# Designing a nanobody against Methanoplanus thiamine S protein

The target was thiamine S protein from Methanoplanus.

Target sequence: MRCKFTLTKENITKEAEFEEGTPLSDLLFNCGIIPDTVIIELNGRIIPEDEPAEEADYDVVTTASRG

Starting nanobody, numbered sequentially along the chain: QVQLQESGGGLVQAGDSLRLSCAASGRTDSIEIMGWFRQAPGKEREFVAGIYVSDDSAHYADFVKGRFTISRDNVKNTVYLQMNSLKPEDTAVYYCAASTVTIIGGEPEYSLYWGQGTQVTVSS

Predicted complex (target, then binder):
């Protein structure tokens, strides 16, 4: 399965390949993006990063760091 | 190829501290980030903490609330998780993870590596 992450502030797109059931946080980490530094959006909805990934083009919005 | 080896888990009481270690070996020069995930029985794996190799900037899941600190020893390619003020809900298998990137045929290729996991059990 494949999906895309578009970092909307940076205007960068990253692609990920995954097996069904893989959490979005695993794919973000695989792409060099630390989870909890971003908000994931799909079709105008915020998607929790602990949900399984789907074949979709996700928007990824970098948020302010707490650390 | 990268190999990750965790250590430092164990059984402790609520309020105690533990320090987890994860040593990376193999093609470690391609690592971009290292971090920790955890998985409690019957739950999905969740992100705990991560660190960028380039500048050692650290980031944490909200539930950490300043109780955990991630750090890295660049010379040893080892990452640590200092866990303070442990609670029973922190009971889980903790997995070290590393993400690498290499350029093959002019294109970046990303790979994700996991350690075997180390059990942390916090009793009341």
């Amino acid at each position: 399965m494949r999906c895309k992450f578009t970092l909307t502030k940076e205007n960068i797109t990253k692609e990920a390949e995954f097996e069904e059931g893989t959490p979005l946080s695993d794919l973000l980490f695989n792409c060099g993006i630390i989870p909890d530094t971003v908000i994931i959006e799909l079709n105008g909805r915020i998607i929790p990063e602990d949900e399984p990934a789907e074949e979709a083009d996700y928007d990824v919005v970098t948020t302010a760091s707490r650390g | 190829q990268v190999q990750l080896q965790e250590s430092g888990g164990g059984l402790v009481q609520a309020g105690d501290s533990l320090r987890l270690s994860c040593a990376a070996s193999g093609r470690t020069d391609s690592i971009e980030i290292m971090g920790w995930f955890r998985q409690a029985p019957g739950k999905e794996r969740e992100f705990v903490a991560g660190i960028y190799v380039s500048d050692d900037s650290a980031h944490y899941a909200d539930f950490v609330k300043g109780r955990f600190t991630i750090s890295r020893d660049n010379v040893k390619n080892t990452v640590y998780l200092q866990m303070n003020s442990l609670k029973p809900e922190d009971t889980a298998v903790y997995y070290c993870a590393a993400s690498t990137v290499t350029i093959i045929g002019g294109e970046p290729e990303y790979s994700l590596y996991w350690g075997q996991g180390t059990q942390v059990t916090v009793s009341s």

All structures and binding effects described here were predicted by computation rather than measured in a laboratory.

## Round 1

The nanobody's CDR2 received two replacements, Gly50 to Val and Tyr52 to Trp. Tyr52 had rested against target Ile34, which Gly50 only grazed. The calculation disfavored the pair. No reliable pose emerged, and either larger side chain might have crowded Ile34.

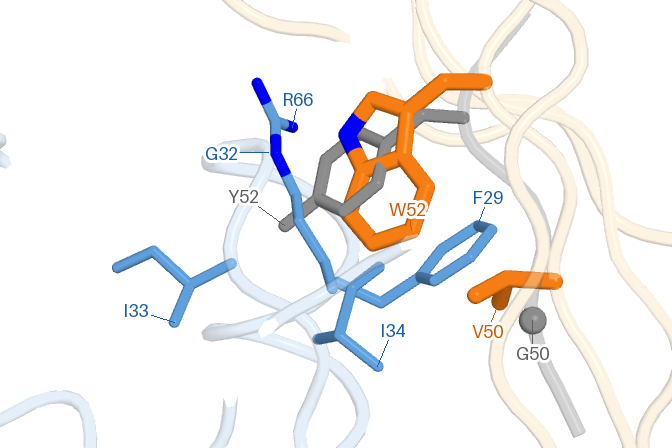
Gly50 to Val and Tyr52 to Trp near target Ile34, with old side chains gray, new ones orange and target residues blue. Dashes in these pictures mark polar contacts in a single prediction; some don't hold up in repeat predictions, and the text doesn't count them.

## Round 2

In CDR1, Ile33 was changed to Leu and Gly35 to Glu. Ile33 had contacted target Phe29, Gly32 and Ile34, while Gly35 lay just within reach of Phe29. Predicted affinity decreased. The pose was uncertain, but a carboxylate would probably suit this nonpolar patch poorly.

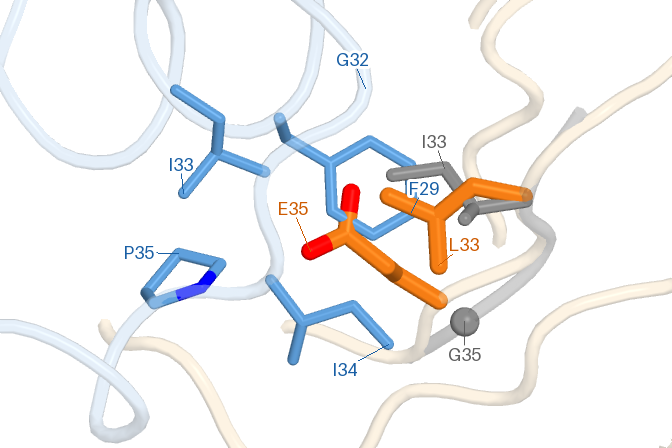
Ile33 to Leu and Gly35 to Glu, overlaid on the lead's pose near target Phe29 and Ile34.

## Round 3

Gly35 to Asn was combined with Ala97 to Pro in CDR3, where the alanine had sat against target Phe29. The result was a predicted loss. Without a dependable pose, crowding and backbone strain were both possible causes.

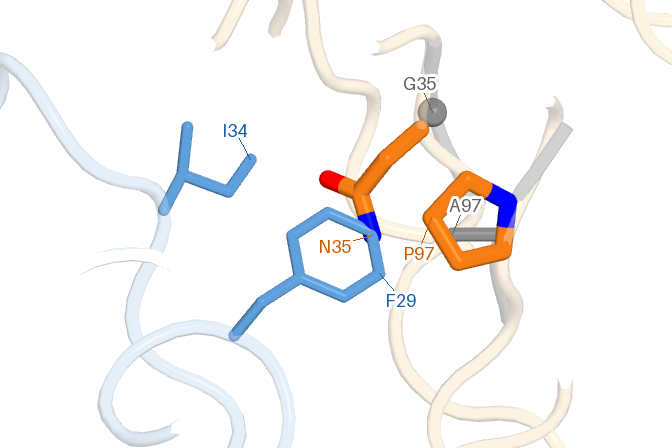
Gly35 to Asn and Ala97 to Pro, overlaid on the lead's pose near target Phe29.

## Round 4

The replacements were Glu32 to Ser and Tyr52 to Glu. Glu32 had brushed target Gly32, and Tyr52 had leaned on target Ile34. Predicted affinity was essentially unchanged, so the starting design remained the current lead. The variant could not be placed with confidence, leaving the result unexplained.

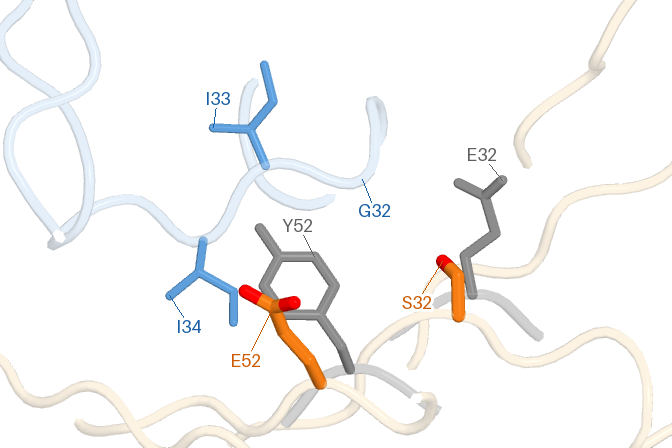
Glu32 to Ser and Tyr52 to Glu near target Gly32 and Ile34.

## Round 5

Gly35 to Val, at the edge of target Phe29, accompanied Ser99 to Asn in CDR3. Ser99 had packed against target Phe29 and Asn30 and hydrogen-bonded to their backbone. This variant was expected to be a weaker binder. Its pose was unresolved, though the longer asparagine might have fitted those bonds poorly.

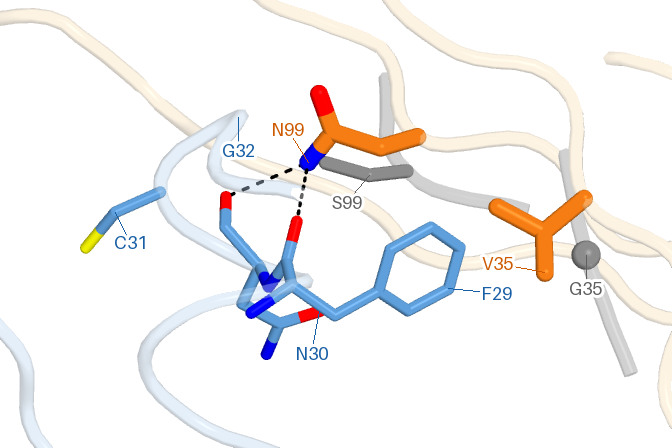
Gly35 to Val and Ser99 to Asn near target Phe29 and Asn30.

## Round 6

Gly35 to Trp and Tyr52 to Phe altered the residues beside target Phe29 and Ile34, respectively. The combination was disfavored by the calculation. No trustworthy pose was found. Tryptophan's bulk seemed a likelier cause than the missing tyrosine hydroxyl, but neither was tested alone.

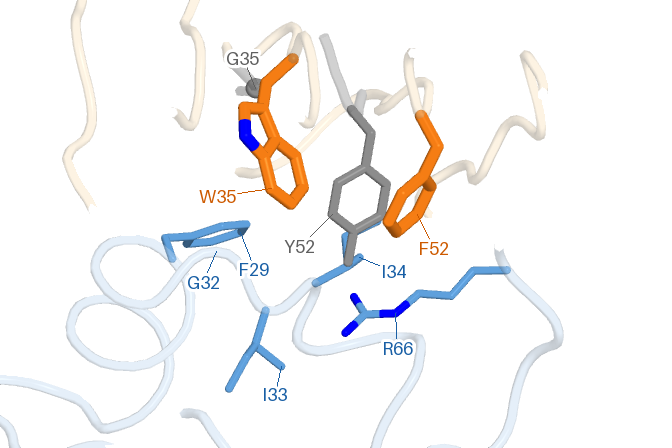
Gly35 to Trp and Tyr52 to Phe near target Phe29 and Ile34.

## Round 7

The only replacement was Ile51 to Leu, at a CDR2 position that scarcely reached target Ile34. The calculation was indifferent to it, and the lead stood. Leucine made the same marginal contact, as might be expected of a similar side chain.

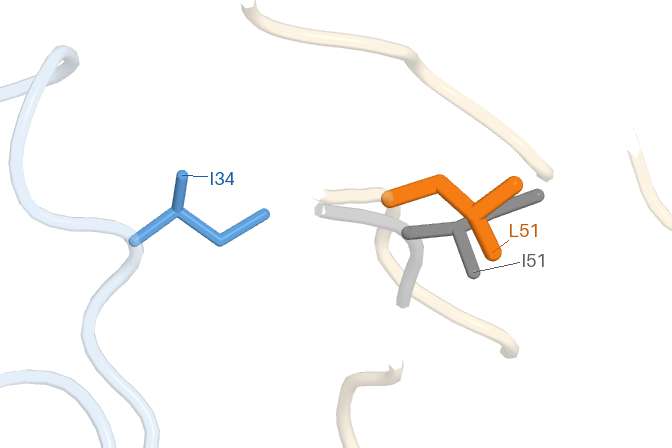
Ile51 to Leu near target Ile34.

## Round 8

In CDR3, Leu112 was changed to Pro. The leucine had packed against target Phe29 and Asn30, and its backbone had hydrogen-bonded to Asn30. Predicted affinity increased greatly, and this became the current lead.

Proline kept only the packing against Asn30, which now formed a hydrogen bond with the nanobody's framework Trp114. The nanobody's Ser99 lost its hold on Phe29. Proline has no backbone NH and restricts the chain, so it may have set the loop in a shape that let Trp114 engage Asn30.

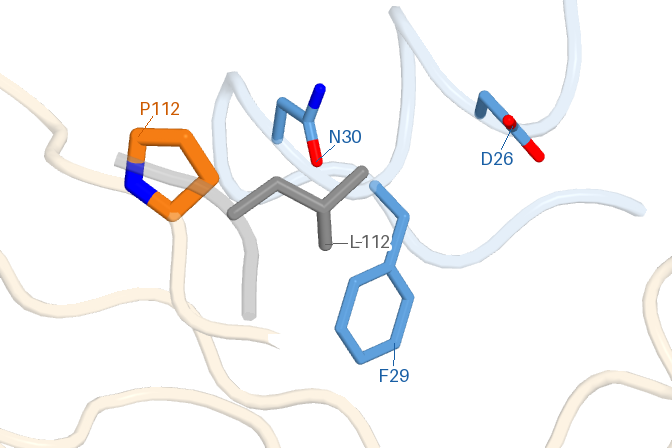
Leu112 to Pro near target Asp26, Phe29 and Asn30.

## Round 9

Gly35 to Leu was paired with Ile51 to Arg. The old residues had lightly touched target Phe29 and Ile34, respectively. A large predicted loss followed, with no reliable pose. Like every earlier variant that enlarged Gly35, this one may have left too little room for Phe29.

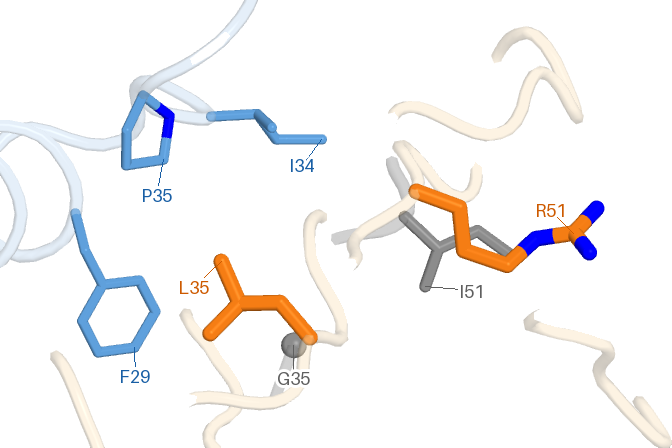
Gly35 to Leu and Ile51 to Arg near target Phe29 and Ile34.

## Round 10

Tyr110 to Asp replaced a CDR3 ring that lay against target Lys14, Cys31 and Gly32 in the current lead. The variant was expected to be a much weaker binder. Its pose was uncertain, but this lead may have depended on the ring's packing.

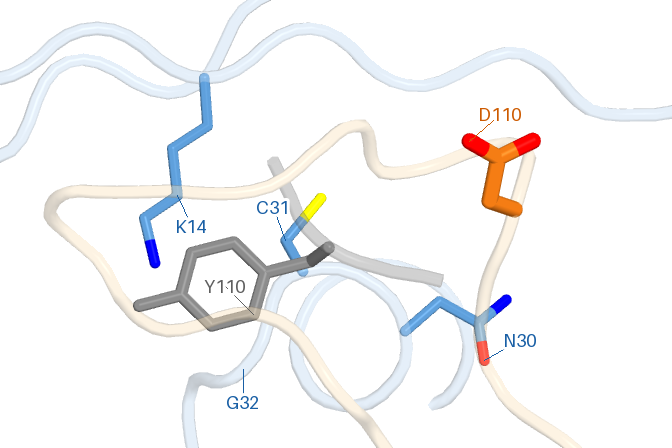
Tyr110 to Asp, overlaid on the lead's pose near target Lys14, Cys31 and Gly32.

## Round 11

Tyr52, on target Ile34, was changed to Arg, and Ser111, which skimmed target Asn30, to Gly. The calculation strongly disfavored the pair. No dependable pose showed why, although glycine might have loosened CDR3 next to Pro112.

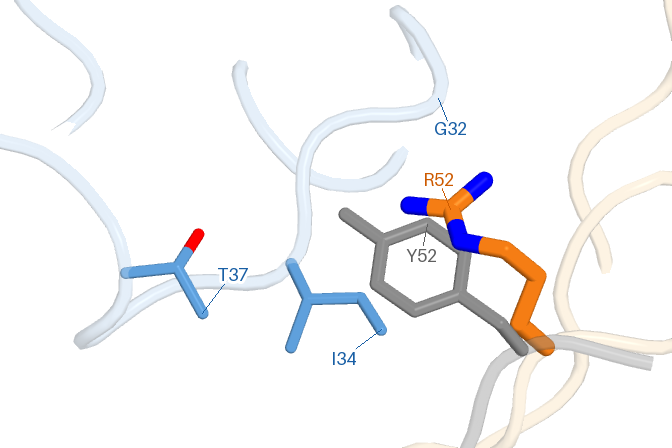
Tyr52 to Arg near target Gly32, Ile34 and Thr37.

## Round 12

Ile31 to Thr in CDR1 came with Ser99 to Val. Ile31 had no persistent target contact, while Ser99 still hydrogen-bonded to the backbone of target Asn30. The outcome was a predicted gain, and both replacements entered the current lead.

Val99 gave up the hydrogen bond but packed against target Phe29 and Asn30, whereas Thr31 made no lasting contact. Nonpolar packing on Phe29 was the likelier explanation, though the two effects were not separated.

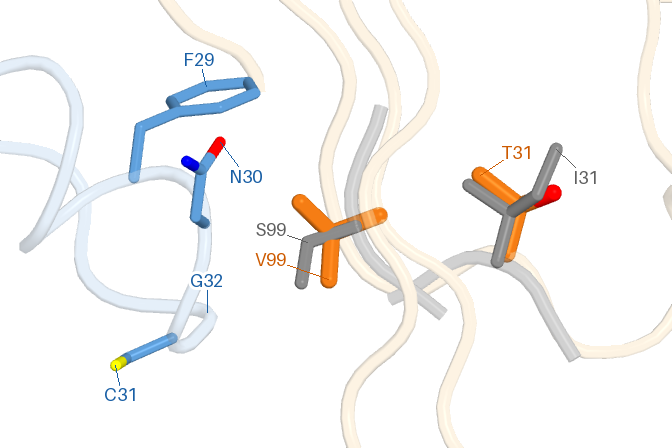
Ile31 to Thr and Ser99 to Val, with target Phe29 and Asn30.

## Round 13

His59 to Arg in CDR2 was tried with Tyr110 to Leu. His59 had touched target Ile34 and Thr37, and Tyr110 had covered target Lys14, Cys31 and Gly32. Predicted affinity held about steady, and neither replacement was kept.

Arg59 preserved the packing and added a salt bridge and a hydrogen bond to target Asp36, the latter to its backbone. Leu110 reached only Cys31, so the two effects may have cancelled.

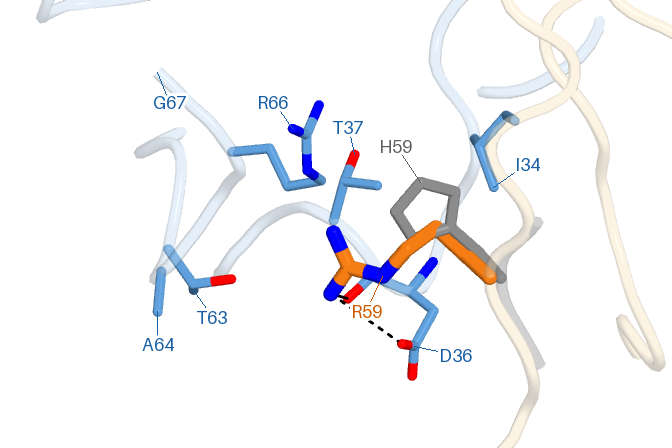
His59 to Arg near target Ile34, Asp36 and Thr37.

## Round 14

Glu32 to Lys and Gly50 to Phe changed residues in faint contact with target Gly32 and Ile34, respectively. Predicted affinity decreased sharply. The pose was unresolved, so the charge reversal could not be distinguished from possible crowding by the ring.

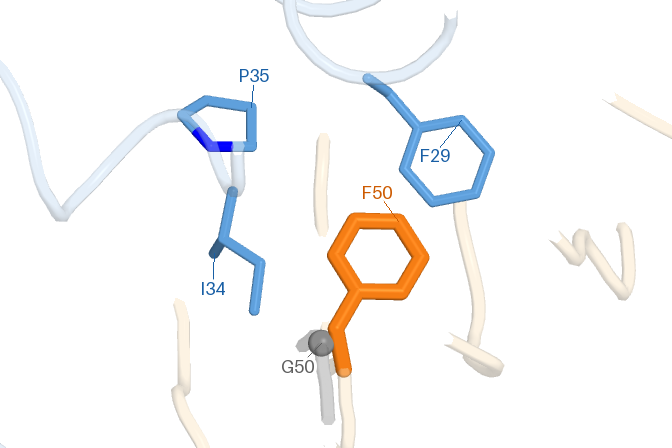
Gly50 to Phe near target Phe29, Ile34 and Pro35.

## Round 15

Asp55 to Glu in CDR2 was combined with Pro112 to Arg. Asp55 had formed a salt bridge with target Arg66, and Pro112 had rested on target Asn30. The calculation gave a large predicted loss.

Glu55 kept the bridge and packed against target Arg66 and Gly67, while Arg112 hydrogen-bonded to Asn30. However, the nanobody's Trp114 lost its contacts with target Asp26 and Asn30, and its Tyr110 left target Lys14. Disturbing CDR3 probably outweighed the added contacts.

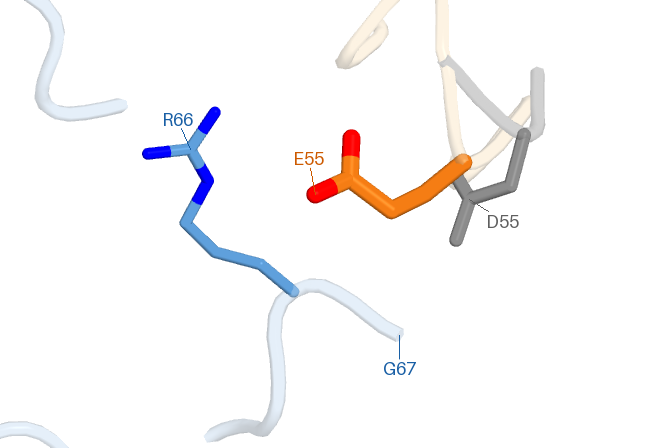
Asp55 to Glu near target Arg66 and Gly67.

## Round 16

The replacements were Tyr52 to Ile and Tyr110 to Asp. The first ring had met target Ile34, and the second target Lys14, Cys31 and Gly32. The calculation favored the pair, which joined the current lead.

Ile52 still packed against Ile34, while Asp110 formed a salt bridge with Lys14 and stayed against Cys31. The charge pairing plausibly helped. Yet Asp110 alone had brought a large predicted loss in round 10, so its value apparently depended on Ile52, on the Thr31 and Val99 added since, or on both.

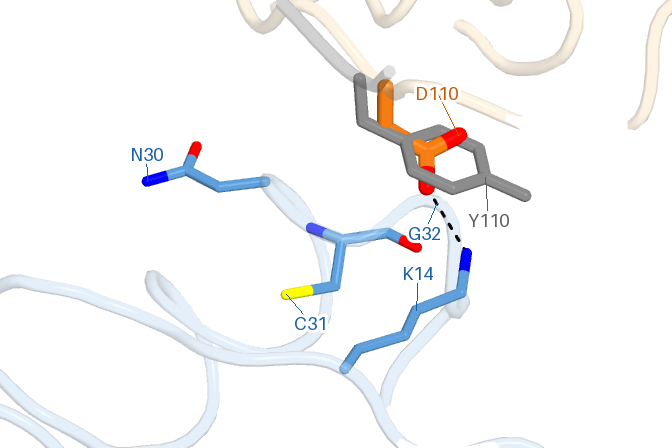
Tyr110 to Asp near target Lys14, Cys31 and Gly32.

## Round 17

Gly50 to Gln, at the margin of target Ile34, accompanied Val99 to Ser, at a position packed against target Phe29 and Asn30. A much weaker binder was expected. No reliable pose emerged; lost valine packing and crowding at position 50 could each have contributed.

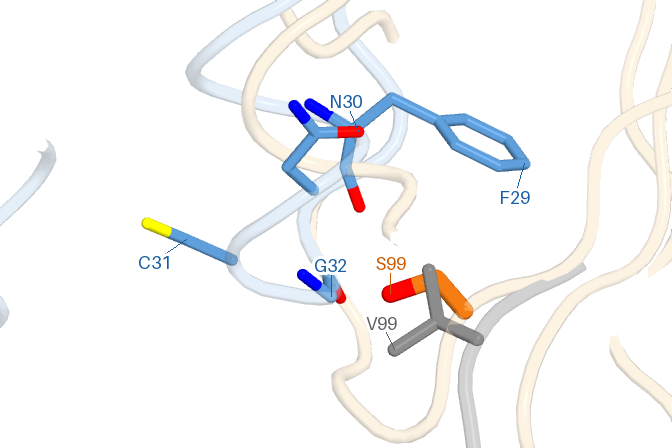
Val99 to Ser, overlaid on the lead's pose near target Phe29 and Asn30.

## Round 18

Pro112, which lay against target Asn30, was returned to Leu. Predicted affinity decreased substantially. Leucine regained its packing on target Phe29 and its backbone hydrogen bond to Asn30, but the nanobody's Trp114 lost its bond to Asn30 and its Asp110 left target Cys31. As in round 8, proline seemed to matter through the way it arranged its neighbors.

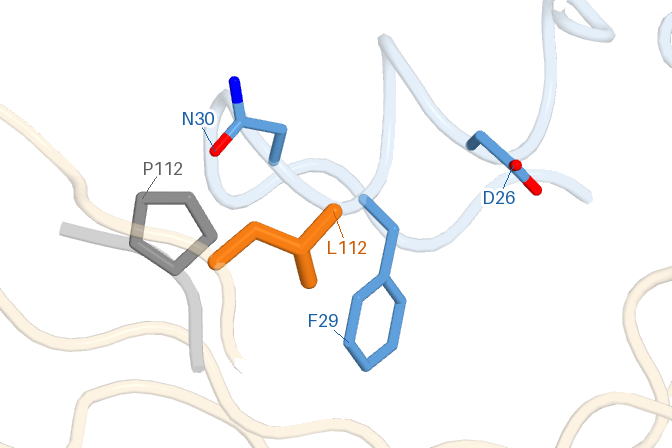
Pro112 to Leu near target Asp26, Phe29 and Asn30.

## Round 19

Ile52, packed against target Ile34, was changed to Gln. Predicted affinity hardly moved, and the lead kept isoleucine. Gln52 only grazed Ile34, and the nanobody's Trp114 lost its packing on target Asp26, suggesting that neither contact was essential here.

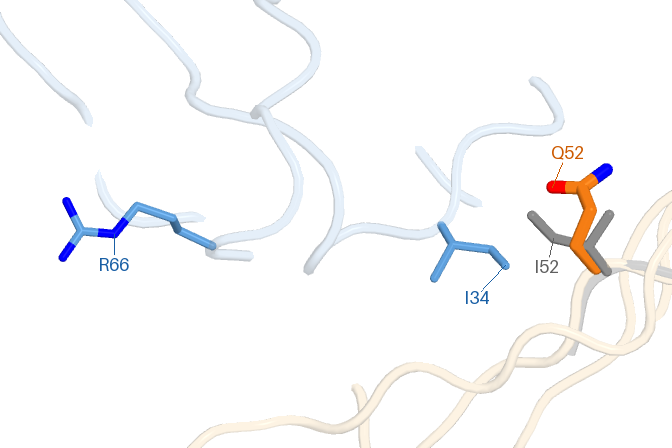
Ile52 to Gln near target Ile34 and Arg66.

## What the predictions favor

The best design came from round 16 and carried Thr31, Ile52, Val99, Asp110 and Pro112. It was expected to be a much stronger binder than the starting nanobody, although its interface was modelled with only moderate confidence.

Final sequence: QVQLQESGGGLVQAGDSLRLSCAASGRTDSTEIMGWFRQAPGKEREFVAGIIVSDDSAHYADFVKGRFTISRDNVKNTVYLQMNSLKPEDTAVYYCAAVTVTIIGGEPEDSPYWGQGTQVTVSS

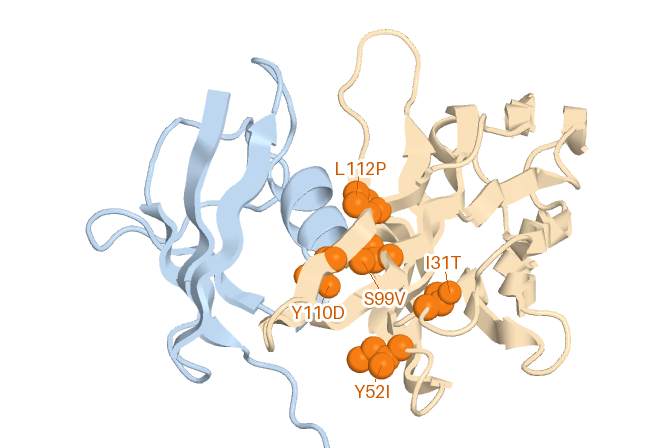
The final complex, with the target pale blue, the nanobody pale orange and side chains that differ from the start as orange spheres.

The predictions favored nonpolar cover for target Phe29 and Ile34. The nanobody's Ile33, Phe37, Ala97 and Val99 surrounded Phe29, while Ile33, Phe47, Ile52 and His59 met Ile34, with position 52 also accepting glutamine. The best-supported choice was proline at 112, which accompanied a hydrogen bond from Trp114 to target Asn30.

Complementary charges completed the modelled interface: nanobody Arg45 paired with target Asp26, and nanobody Asp110 with target Lys14, although that aspartate was favored only alongside other replacements. Nanobody Asp62 remained near the like charge of target Asp36.

The predictions argued against replacing the nanobody's Pro112 with leucine or arginine, even for extra direct contacts. They also cautioned against adding side chains at its Gly35 or Gly50: every such variant was disfavored, though each carried a second replacement.